The target is an SCO4402 family protein from Nocardia, possibly a single domain of it: MIENPEARNAVIDILGDLADPSFQQRVWVERRGDPNLIENLDEAVSDLFDLYLDNENIERYIGAVLRNSREAKIMADLADVLLPLYASLPPGTSDAAAIAMPEWSKVVETARAALRTFSDE

The starting binder is a nanobody (VHH): DVQLVESGGGLVQPGGSLRLSCAYSGSIYGRIDMDWYRQAPGKERELVAGILIRGSSYADSTNYADSVKGRFTISRDSAKNTVYLQMNSLKPEDTAVYYCNARNILFDDAEDYWGQGTQVTVSS

Structure prediction before any mutation:
């Protein structure tokens, strides 16, 4: 039972964006998304690990946003890959440069693993 | 399995309009890319337009080939399980068989689903 299903759906949608290099290239880099929205790496990180989850307290969201410890673990794994990479970017680093880093492939892979975990029973 | 059925093709004069429909049956879940492709005789199949169903929190994301941008519009009606391609200002070079494609993009080996195609002919 999930007490905050809207937040859970938002997390799933952000994971989808992180799992989707074609979307990242088209929308974040080429700015071919909805002109009324701000869609970029900064927003994905902020929404996922500040707005909807607290990366220092992920396990406290079990029952509210996350179903179980397996989901909490994979989100912690994603934070362990994404947040140090994000923090290492010099100010003004473009999204194009960020997603071109070799380490970015691990972010994509981990986001995909998280989505598989979220879709399992 | 998912089944896709295209309709709305036909013969039209240059400058005319057509609306293609792609009706789908079966359950389509998650992050789905619904695309229109076309193949003219002797040419490779090429992407024309796509609509990405991103999830419940976001509006769909659309994209177009440069050759059709501003003339073609992709849309969907989830209540009717149908994706549309509105084609305006048609040119002879738009003549092709148009195919609908659906793919779950969360998995590298996700199955592609293809329709049978519908012929569009733009001629005087």
């Amino acid at each position: 039972m999930i007490e905050n299903p809207e937040a859970r759906n938002a997390v799933i949608d952000i994971l989808g964006d992180l799992a989707d290099p074609s979307f990242q290239q088209r929308v974040w880099v080429e700015r071919r998304g909805d002109p009324n929205l701000i869609e970029n790496l900064d927003e994905a990180v902020s929404d996922l690990f500040d707005l909807y989850l607290d990366n220092e307290n992920i396990e406290r969201y079990i029952g509210a946003v996350l179903r179980n410890s397996r989901e909490a673990k994979i989100m912690a794994d994603l934070a362990d890959v994404l947040l140090p990479l994000y923090a290492s970017l010099p100010p003004g680093t473009s999204d194009a440069a960020a997603i071109a880093m070799p380490e970015w492939s691990k972010v994509v892979e981990t986001a995909r693993a998280a989505l598989r975990t979220f879709s399992d029973e | 399995d998912v089944q896709l059925v295209e309709s709305g093709g036909g013969l039209v004069q240059p400058g005319g309009s057509l609306r293609l429909s792609c009706a789908y049956s079966g359950s389509i879940y998650g992050r789905i890319d619904m695309d229109w492709y076309r193949q003219a005789p002797g040419k490779e199949r090429e992407l024309v337009a796509g609509i990405l169903i991103r999830g419940s929190s976001y509006a769909d994301s659309t994209n177009y080939a440069d050759s059709v941008k501003g003339r073609f519009t992709i849309s969907r009606d989830s209540a009717k399980n149908t994706v549309y391609l509105q084609m305006n200002s048609l040119k002879p070079e738009d003549t092709a068989v148009y195919y609908c494609n659906a793919r779950n993009i969360l998995f590298d080996d996700a199955e592609d689903y293809w329709g049978q195609g519908t012929q569009v002919t733009v001629s005087s």

The site is mostly helical and rich in charge. The binder's CDR1 and CDR2 meet target Asp13, Asp17, Asp20, Phe23 and Glu39, its framework meets Arg26 and Arg32, and its CDR3 reaches Arg112, Leu115 and Arg116. Numbering is sequential along each chain, with no antibody scheme. None of these binders has been made or assayed, and all structures and binding effects are computed. Each mutant is built on and compared with the best so far, called the working design.

## Mutant 1: L52M

The binder's Leu52, in CDR2, rests against target Phe23. With methionine there, the nanobody is predicted to bind more weakly. The model cannot place it reliably, so its contacts are unknown; a flexible, unbranched chain may fit the aromatic ring less well.

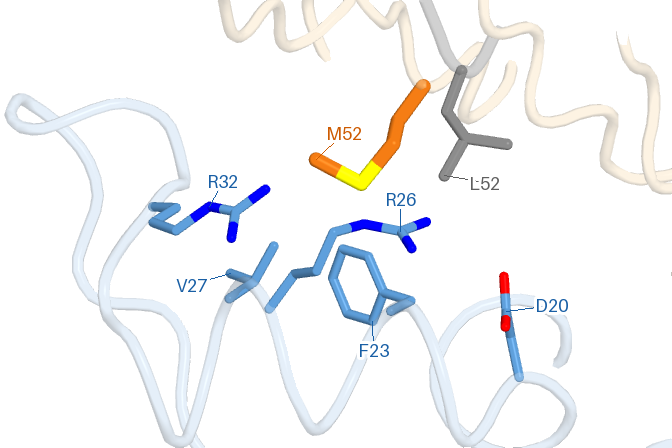
L52M near target Phe23 and Arg26, with the old side chain in gray, the new one in orange and target residues in blue. Each close-up shows one of several predicted models, with close polar atoms joined by dashes; the description keeps to bonds found in a majority of the models.

## Mutant 2: L106M/F107L

In CDR3, Leu106 lies against target Leu115 and Phe107 against target Arg116. Changing both is predicted to be harmful. Again no dependable binding geometry emerges. Both replacements remain hydrophobic, which suggests that shape matters here, but their effects cannot be separated.

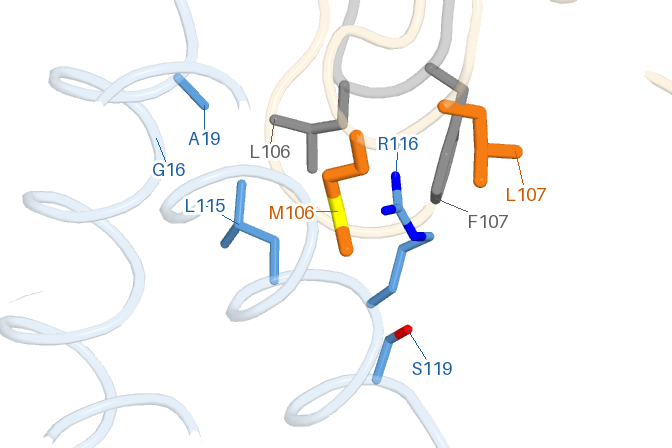
L106M/F107L beside target Leu115 and Arg116.

## Mutant 3: G55N

Gly55 in CDR2 only grazes target Asp13. This mutant is predicted to bind much more tightly and becomes the working design. Asn55 nestles against target Asn9 and Asp13, with backbone hydrogen bonds to both and a further hydrogen bond to Asp13. The nanobody shifts, giving up some contacts of its Ser57, Tyr58 and Tyr64, while its Asp35 gains a salt bridge to target Arg26. An amide probably suits this polar patch because it can both donate and accept hydrogen bonds.

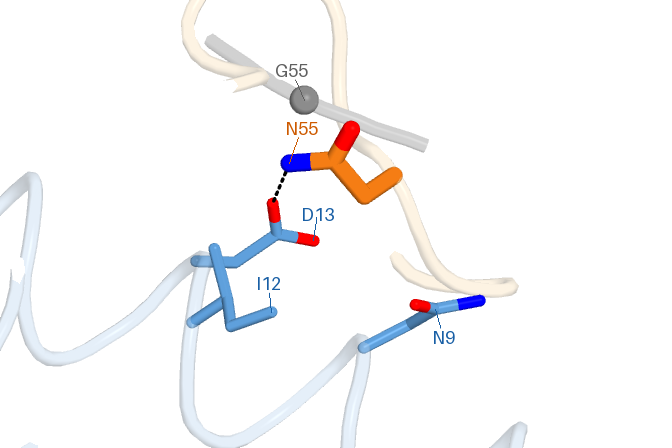
G55N with target Asn9, Ile12 and Asp13.

## Mutant 4: D35Y/S56N

Asp35 in CDR1 now pairs with target Arg26, while Ser56 in CDR2 touches target Asn9 and Ala10 and hydrogen-bonds to Asp13. Predicted binding is much weaker. Tyr35 finds no lasting partner, and Asn56 keeps only the Asn9 contact and a backbone bond to Asp13. The binder shifts and loses other CDR2 contacts. The missing charge, the added bulk or both could be responsible.

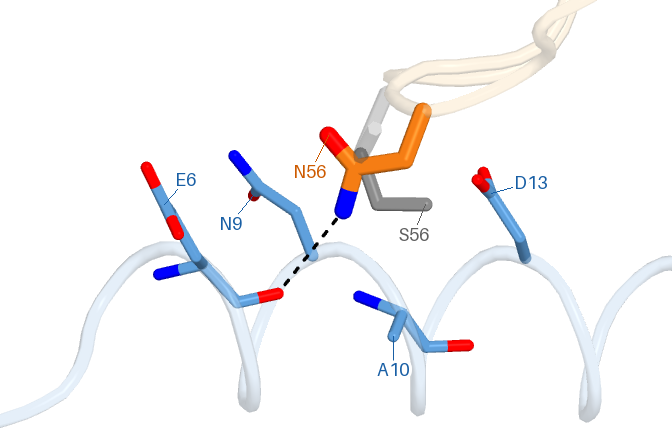
S56N among target Glu6, Asn9, Ala10 and Asp13.

## Mutant 5: D35E/Y58I

Asp35 holds target Arg26, and Tyr58 in CDR2 lies against target Ala10, Ile14 and Tyr52, hydrogen-bonding to Asp47 and Tyr52. The pair is predicted to be very harmful. Neither new residue keeps a stable contact. Isoleucine lacks tyrosine's reach and hydroxyl, and glutamate may misplace the charge, so either could contribute.

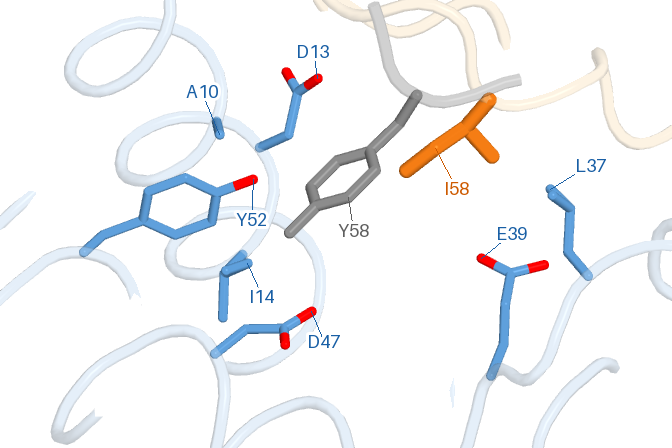
Y58I facing target Ala10, Ile14, Asp47 and Tyr52.

## Mutant 6: D33N/D108Q

Asp33 in CDR1 sits near the like-charged target Asp20, and Asp108 in CDR3 forms a salt bridge with target Arg112. With both acids turned into amides, the binder is predicted to bind more tightly, and both substitutions enter the working design. The new residues merely brush their former neighbors, but binder Arg31 gains a hydrogen bond to the target's Asp13 backbone, and binder Ile105 reaches target Leu115. Relieving repulsion may outweigh losing the salt bridge, though neither substitution is tried alone.

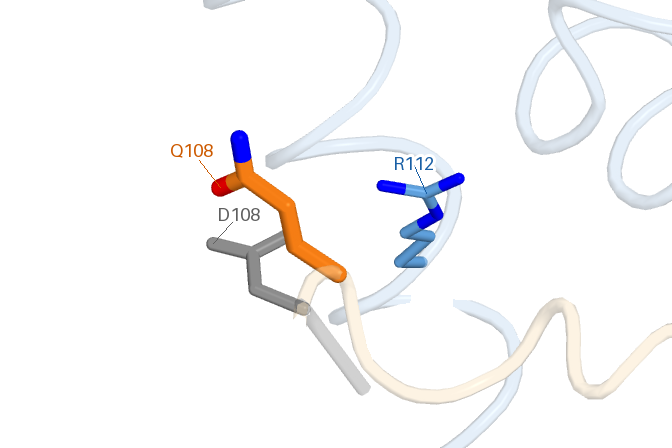
D108Q next to target Arg112.

## Mutant 7: M34I

Met34 in CDR1 has no persistent contact with the target. Isoleucine here is predicted to be harmful. It makes no contact either, yet binder Tyr58 loses target Ala10, Ile14 and Asp47. The effect looks indirect, perhaps arising from altered packing inside the nanobody.

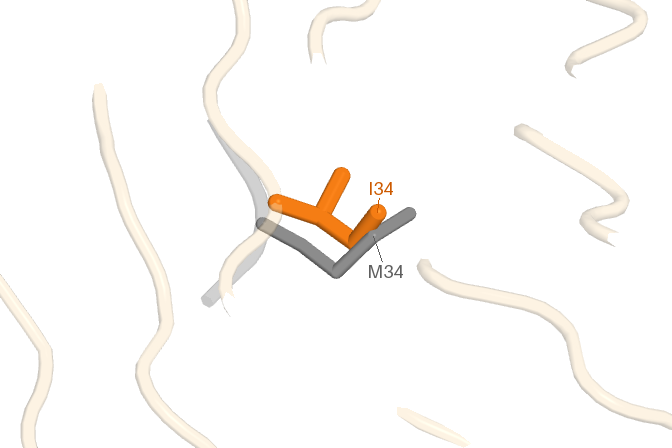
M34I, with no target residue close enough to draw.

## Mutant 8: Y29L/N55G

Tyr29 in CDR1 leans on target Phe118 and Ser119 and hydrogen-bonds to the Phe118 backbone; Asn55 bonds to target Asn9 and Asp13. The double mutant is predicted to bind far more weakly, and its placement is too uncertain to read contacts. Undoing the helpful G55N probably costs something, and leucine cannot supply tyrosine's hydrogen bond.

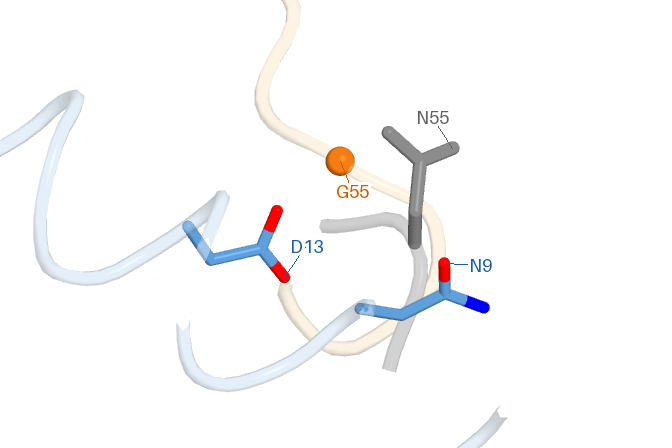
N55G beside target Asn9 and Asp13.

## Mutant 9: G50Q

Gly50 in CDR2 makes only glancing contact with target Arg26. Glutamine is predicted to be very harmful. It hardly engages the arginine, while binder Asp35 and Leu47 both lose their hold on it. The absence of a side chain at position 50 probably leaves room for those neighbors to meet Arg26.

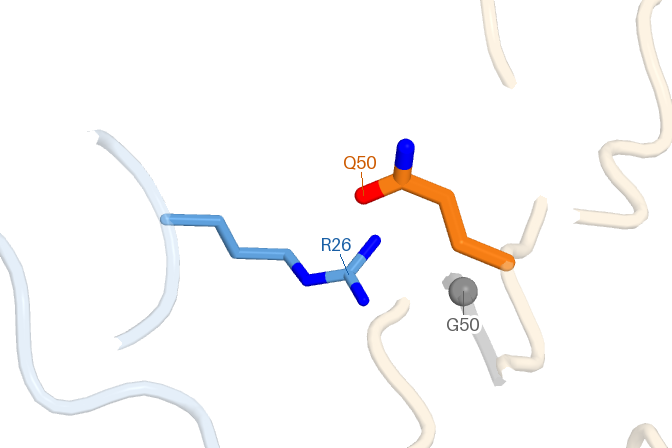
G50Q near target Arg26.

## Mutant 10: D35E/L52V

Binder Asp35 pairs with target Arg26, and binder Leu52 touches target Phe23. Lengthening one and shortening the other gives much weaker predicted binding. Both interactions survive, so the contacts explain the size of the drop poorly. Binder Asn63 does lose target Arg26, and binder Tyr58 loses target Ala10, hinting at a less exact fit.

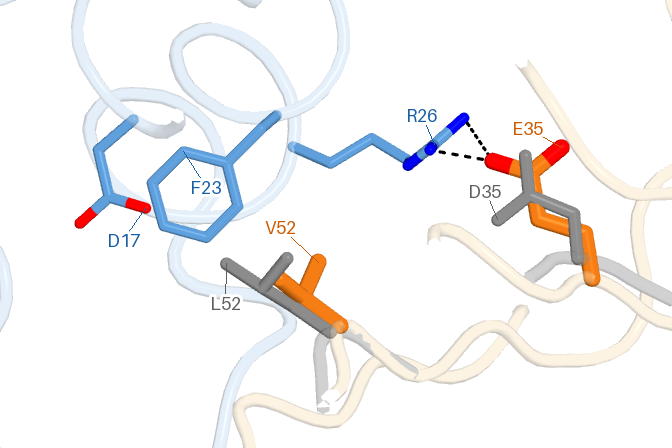
L52V and D35E with target Asp17, Phe23 and Arg26.

## Mutant 11: Y29F

The binder's Tyr29 touches target Phe118 and Ser119 and bonds to the Phe118 backbone. Removing just its hydroxyl is predicted to be very harmful. Phe29 keeps both neighbors and adds target Ile12 and Leu115, but the hydrogen bond is gone, and binder Tyr58 loses target Ala10, Ile14 and Asp47. The hydroxyl may help orient the whole nanobody in a way that extra hydrophobic contact cannot.

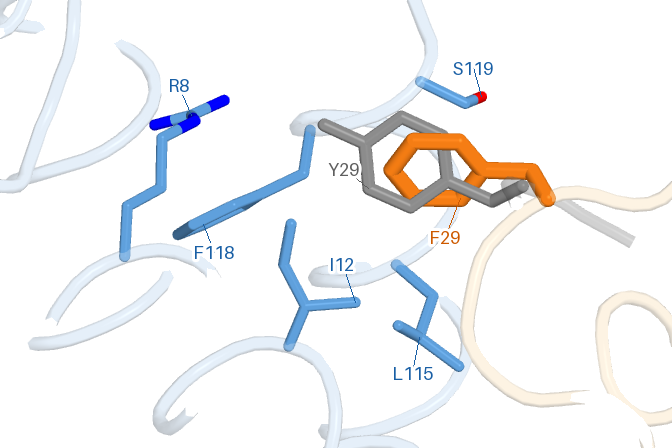
Y29F among target Ile12, Leu115, Phe118 and Ser119.

## Mutant 12: R54K/R103S

Arg54 in CDR2 touches target Asp13 and forms salt bridges with Asp17 and Glu39. Arg103 in CDR3 pairs with target Asp20, though it lies near the positive Arg26. This mutant is predicted to bind much more weakly. Lys54 keeps Asp13 and Asp17 but misses Glu39, and Ser103 has no stable contact. Arginine's broad guanidinium group probably spans acids better than lysine's amine, but the lost Asp20 bridge may matter as much.

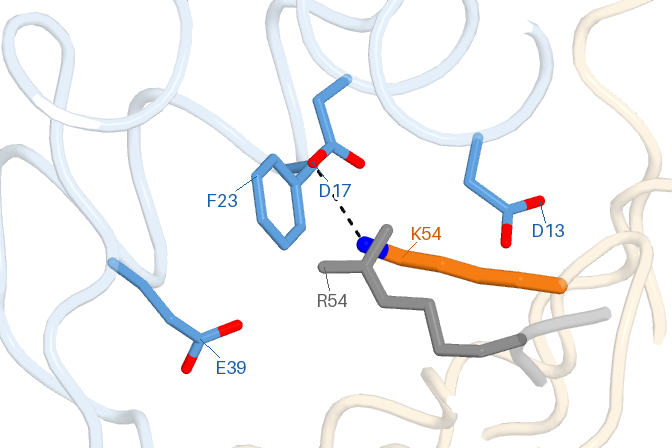
R54K with target Asp13, Asp17 and Glu39.

## Mutant 13: Y58W

Binder Tyr58 covers target Ala10 and Ile14 and hydrogen-bonds to Asp47. Tryptophan is predicted to be harmless but no real improvement, so tyrosine stays. Trp58 keeps Ala10 and Ile14, adds target Asp13 and Tyr52, and bonds to that tyrosine instead of Asp47. Either large ring with a hydrogen-bond donor seems to suit this spot.

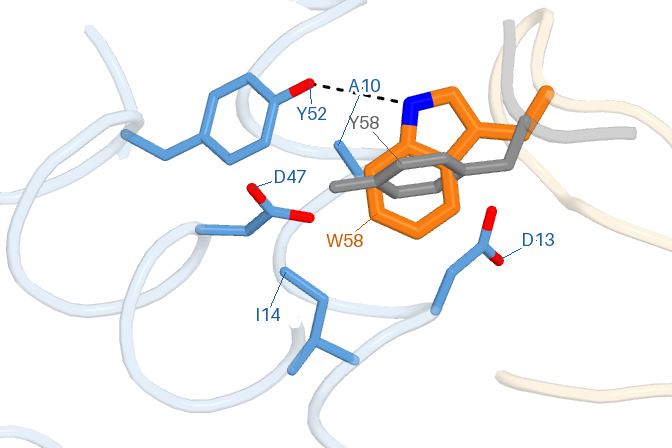
Y58W against target Ala10, Asp13, Ile14, Asp47 and Tyr52.

## Mutant 14: S57K

Ser57 in CDR2 lightly touches target Glu6. With lysine, predicted binding is far weaker. No salt bridge forms, and the flanking binder residues Ser56 and Tyr58 lose target Ala10, with Ser56 also leaving Asn9. A long side chain may disturb this stretch of loop, even when its charge looks complementary.

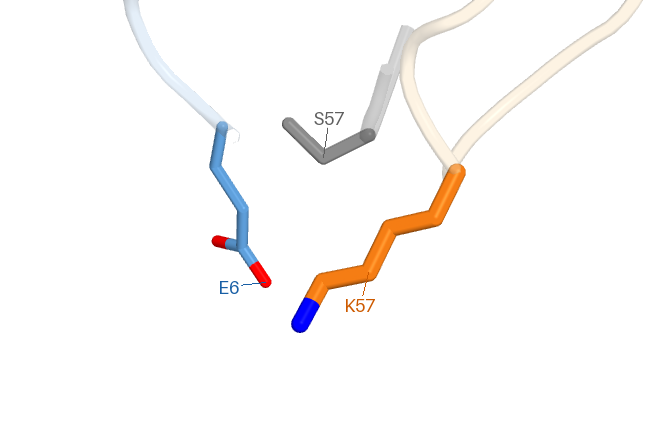
S57K near target Glu6.

## Mutant 15: R31N/L106H

Arg31 in CDR1 touches target Asp13 and Gly16, bonds to the Asp13 backbone and pairs with Asp17. Leu106 lies along target Leu115 and Arg116, with a backbone hydrogen bond to the latter. Together the substitutions are predicted to be harmful. Asn31 keeps the other contacts but loses the salt bridge, and His106 only skims Arg116. Lost charge and lost hydrophobic packing are both plausible causes.

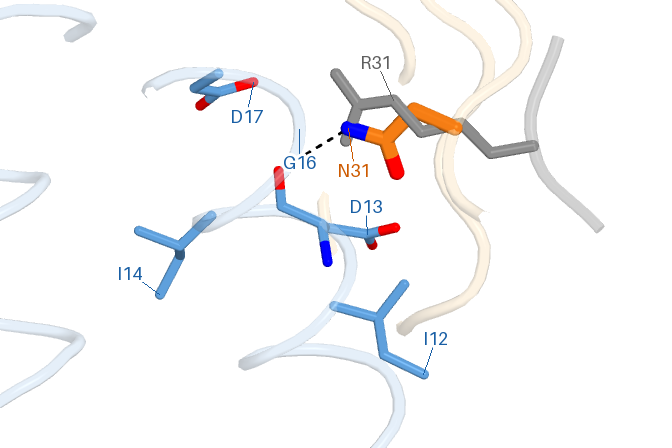
R31N beside target Asp13, Gly16 and Asp17.

## Mutant 16: L52I/F107Y

Binder Leu52 meets target Phe23, and binder Phe107 meets target Arg116. The mutant is predicted to bind more tightly, and both substitutions join the working design. Each new residue keeps the same partner, so the contacts do not explain the gain. Isoleucine may fit the ring better, or tyrosine may suit the arginine's polar surroundings.

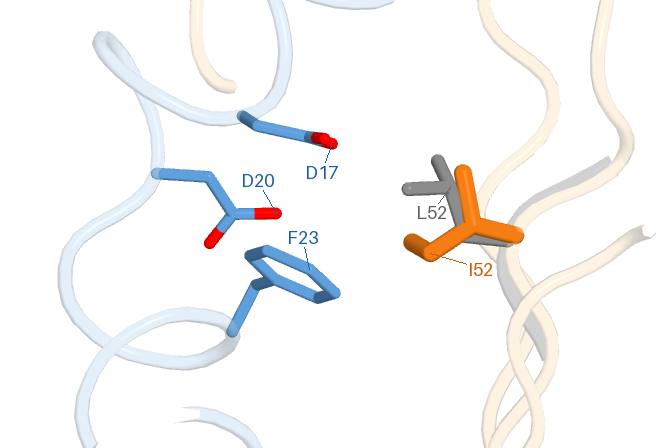
L52I with target Asp17, Asp20 and Phe23.

## Mutant 17: I52L/S57I

Binder Ile52 sits on target Phe23, and Ser57 now hydrogen-bonds to target Glu6, including through the backbone. This combination is predicted to be very harmful. Leu52 still meets Phe23, but Ile57 lets go of Glu6, and binder Asn55 and Ser56 lose contacts with target Asn9. The resemblance to S57K points toward bulk at position 57, although the return to leucine may contribute.

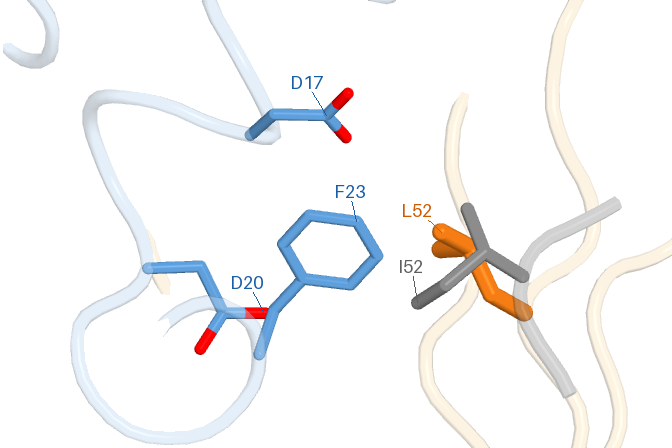
I52L with target Asp17, Asp20 and Phe23.

## Mutant 18: I52Y/R103F

Binder Ile52 contacts target Phe23, while Arg103 pairs with target Asp20, touches Ser22 and lies near Arg26. With aromatics at both positions, the nanobody is predicted to bind more weakly. Tyr52 of the binder keeps Phe23 and adds hydrogen bonds to its backbone and to target Ser22 and Arg26. Phe103, however, has no lasting contact, and binder Ile105 loses target Gly16 and Arg112. The new bonds may not repay the lost salt bridge; tyrosine's own effect remains unknown.

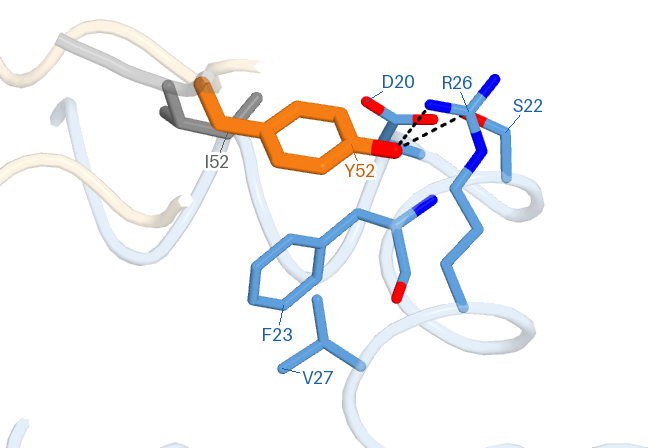
I52Y among target Ser22, Phe23 and Arg26.

## What the predictions favor

The best design is mutant 16, which carries D33N/L52I/G55N/F107Y/D108Q and is predicted to bind much more tightly than the starting nanobody, with a confidently modelled interface.

Its sequence is: DVQLVESGGGLVQPGGSLRLSCAYSGSIYGRINMDWYRQAPGKERELVAGIIIRNSSYADSTNYADSVKGRFTISRDSAKNTVYLQMNSLKPEDTAVYYCNARNILYQDAEDYWGQGTQVTVSS

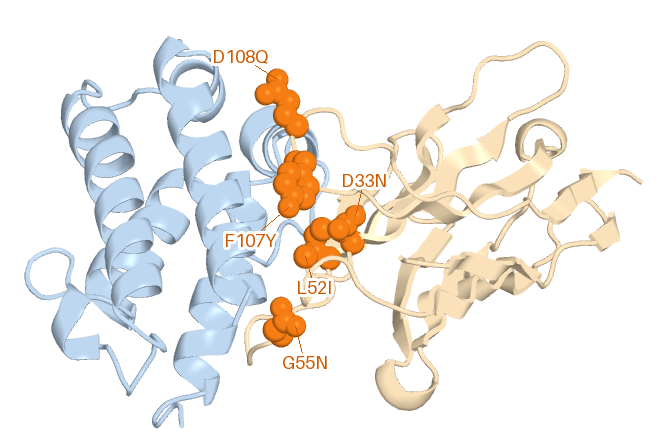
The final complex, with the target in pale blue, the binder in pale orange and side chains that differ from the start as orange spheres.

The clearest preferences come from single substitutions. The predictions favor asparagine at binder position 55 for target Asn9 and Asp13, tyrosine with its hydroxyl at 29 for the Phe118 backbone, and small serine at 57 beside Glu6. Position 58 accepts tyrosine or tryptophan over target Ala10 and Ile14. Gly50 and Met34 are best kept, despite making little or no contact.

Paired substitutions support the rest less directly. The target's acidic patch of Asp17, Asp20 and Glu39 appears to want binder arginines at 31, 54 and 103, with neutral asparagine at 33. Target Arg26 favors aspartate at binder position 35, and Phe23 a branched hydrophobic residue at 52, isoleucine in the best design. Binder Ile105, Leu106 and Tyr107 cover target Leu115 and Arg116, while the salt bridge from position 108 seems dispensable.

The predictions argue against bulk at binder positions 50 and 57, methionine at 52, an acid facing target Asp20, and trading well-placed hydrogen bonds or salt bridges for more hydrophobic surface.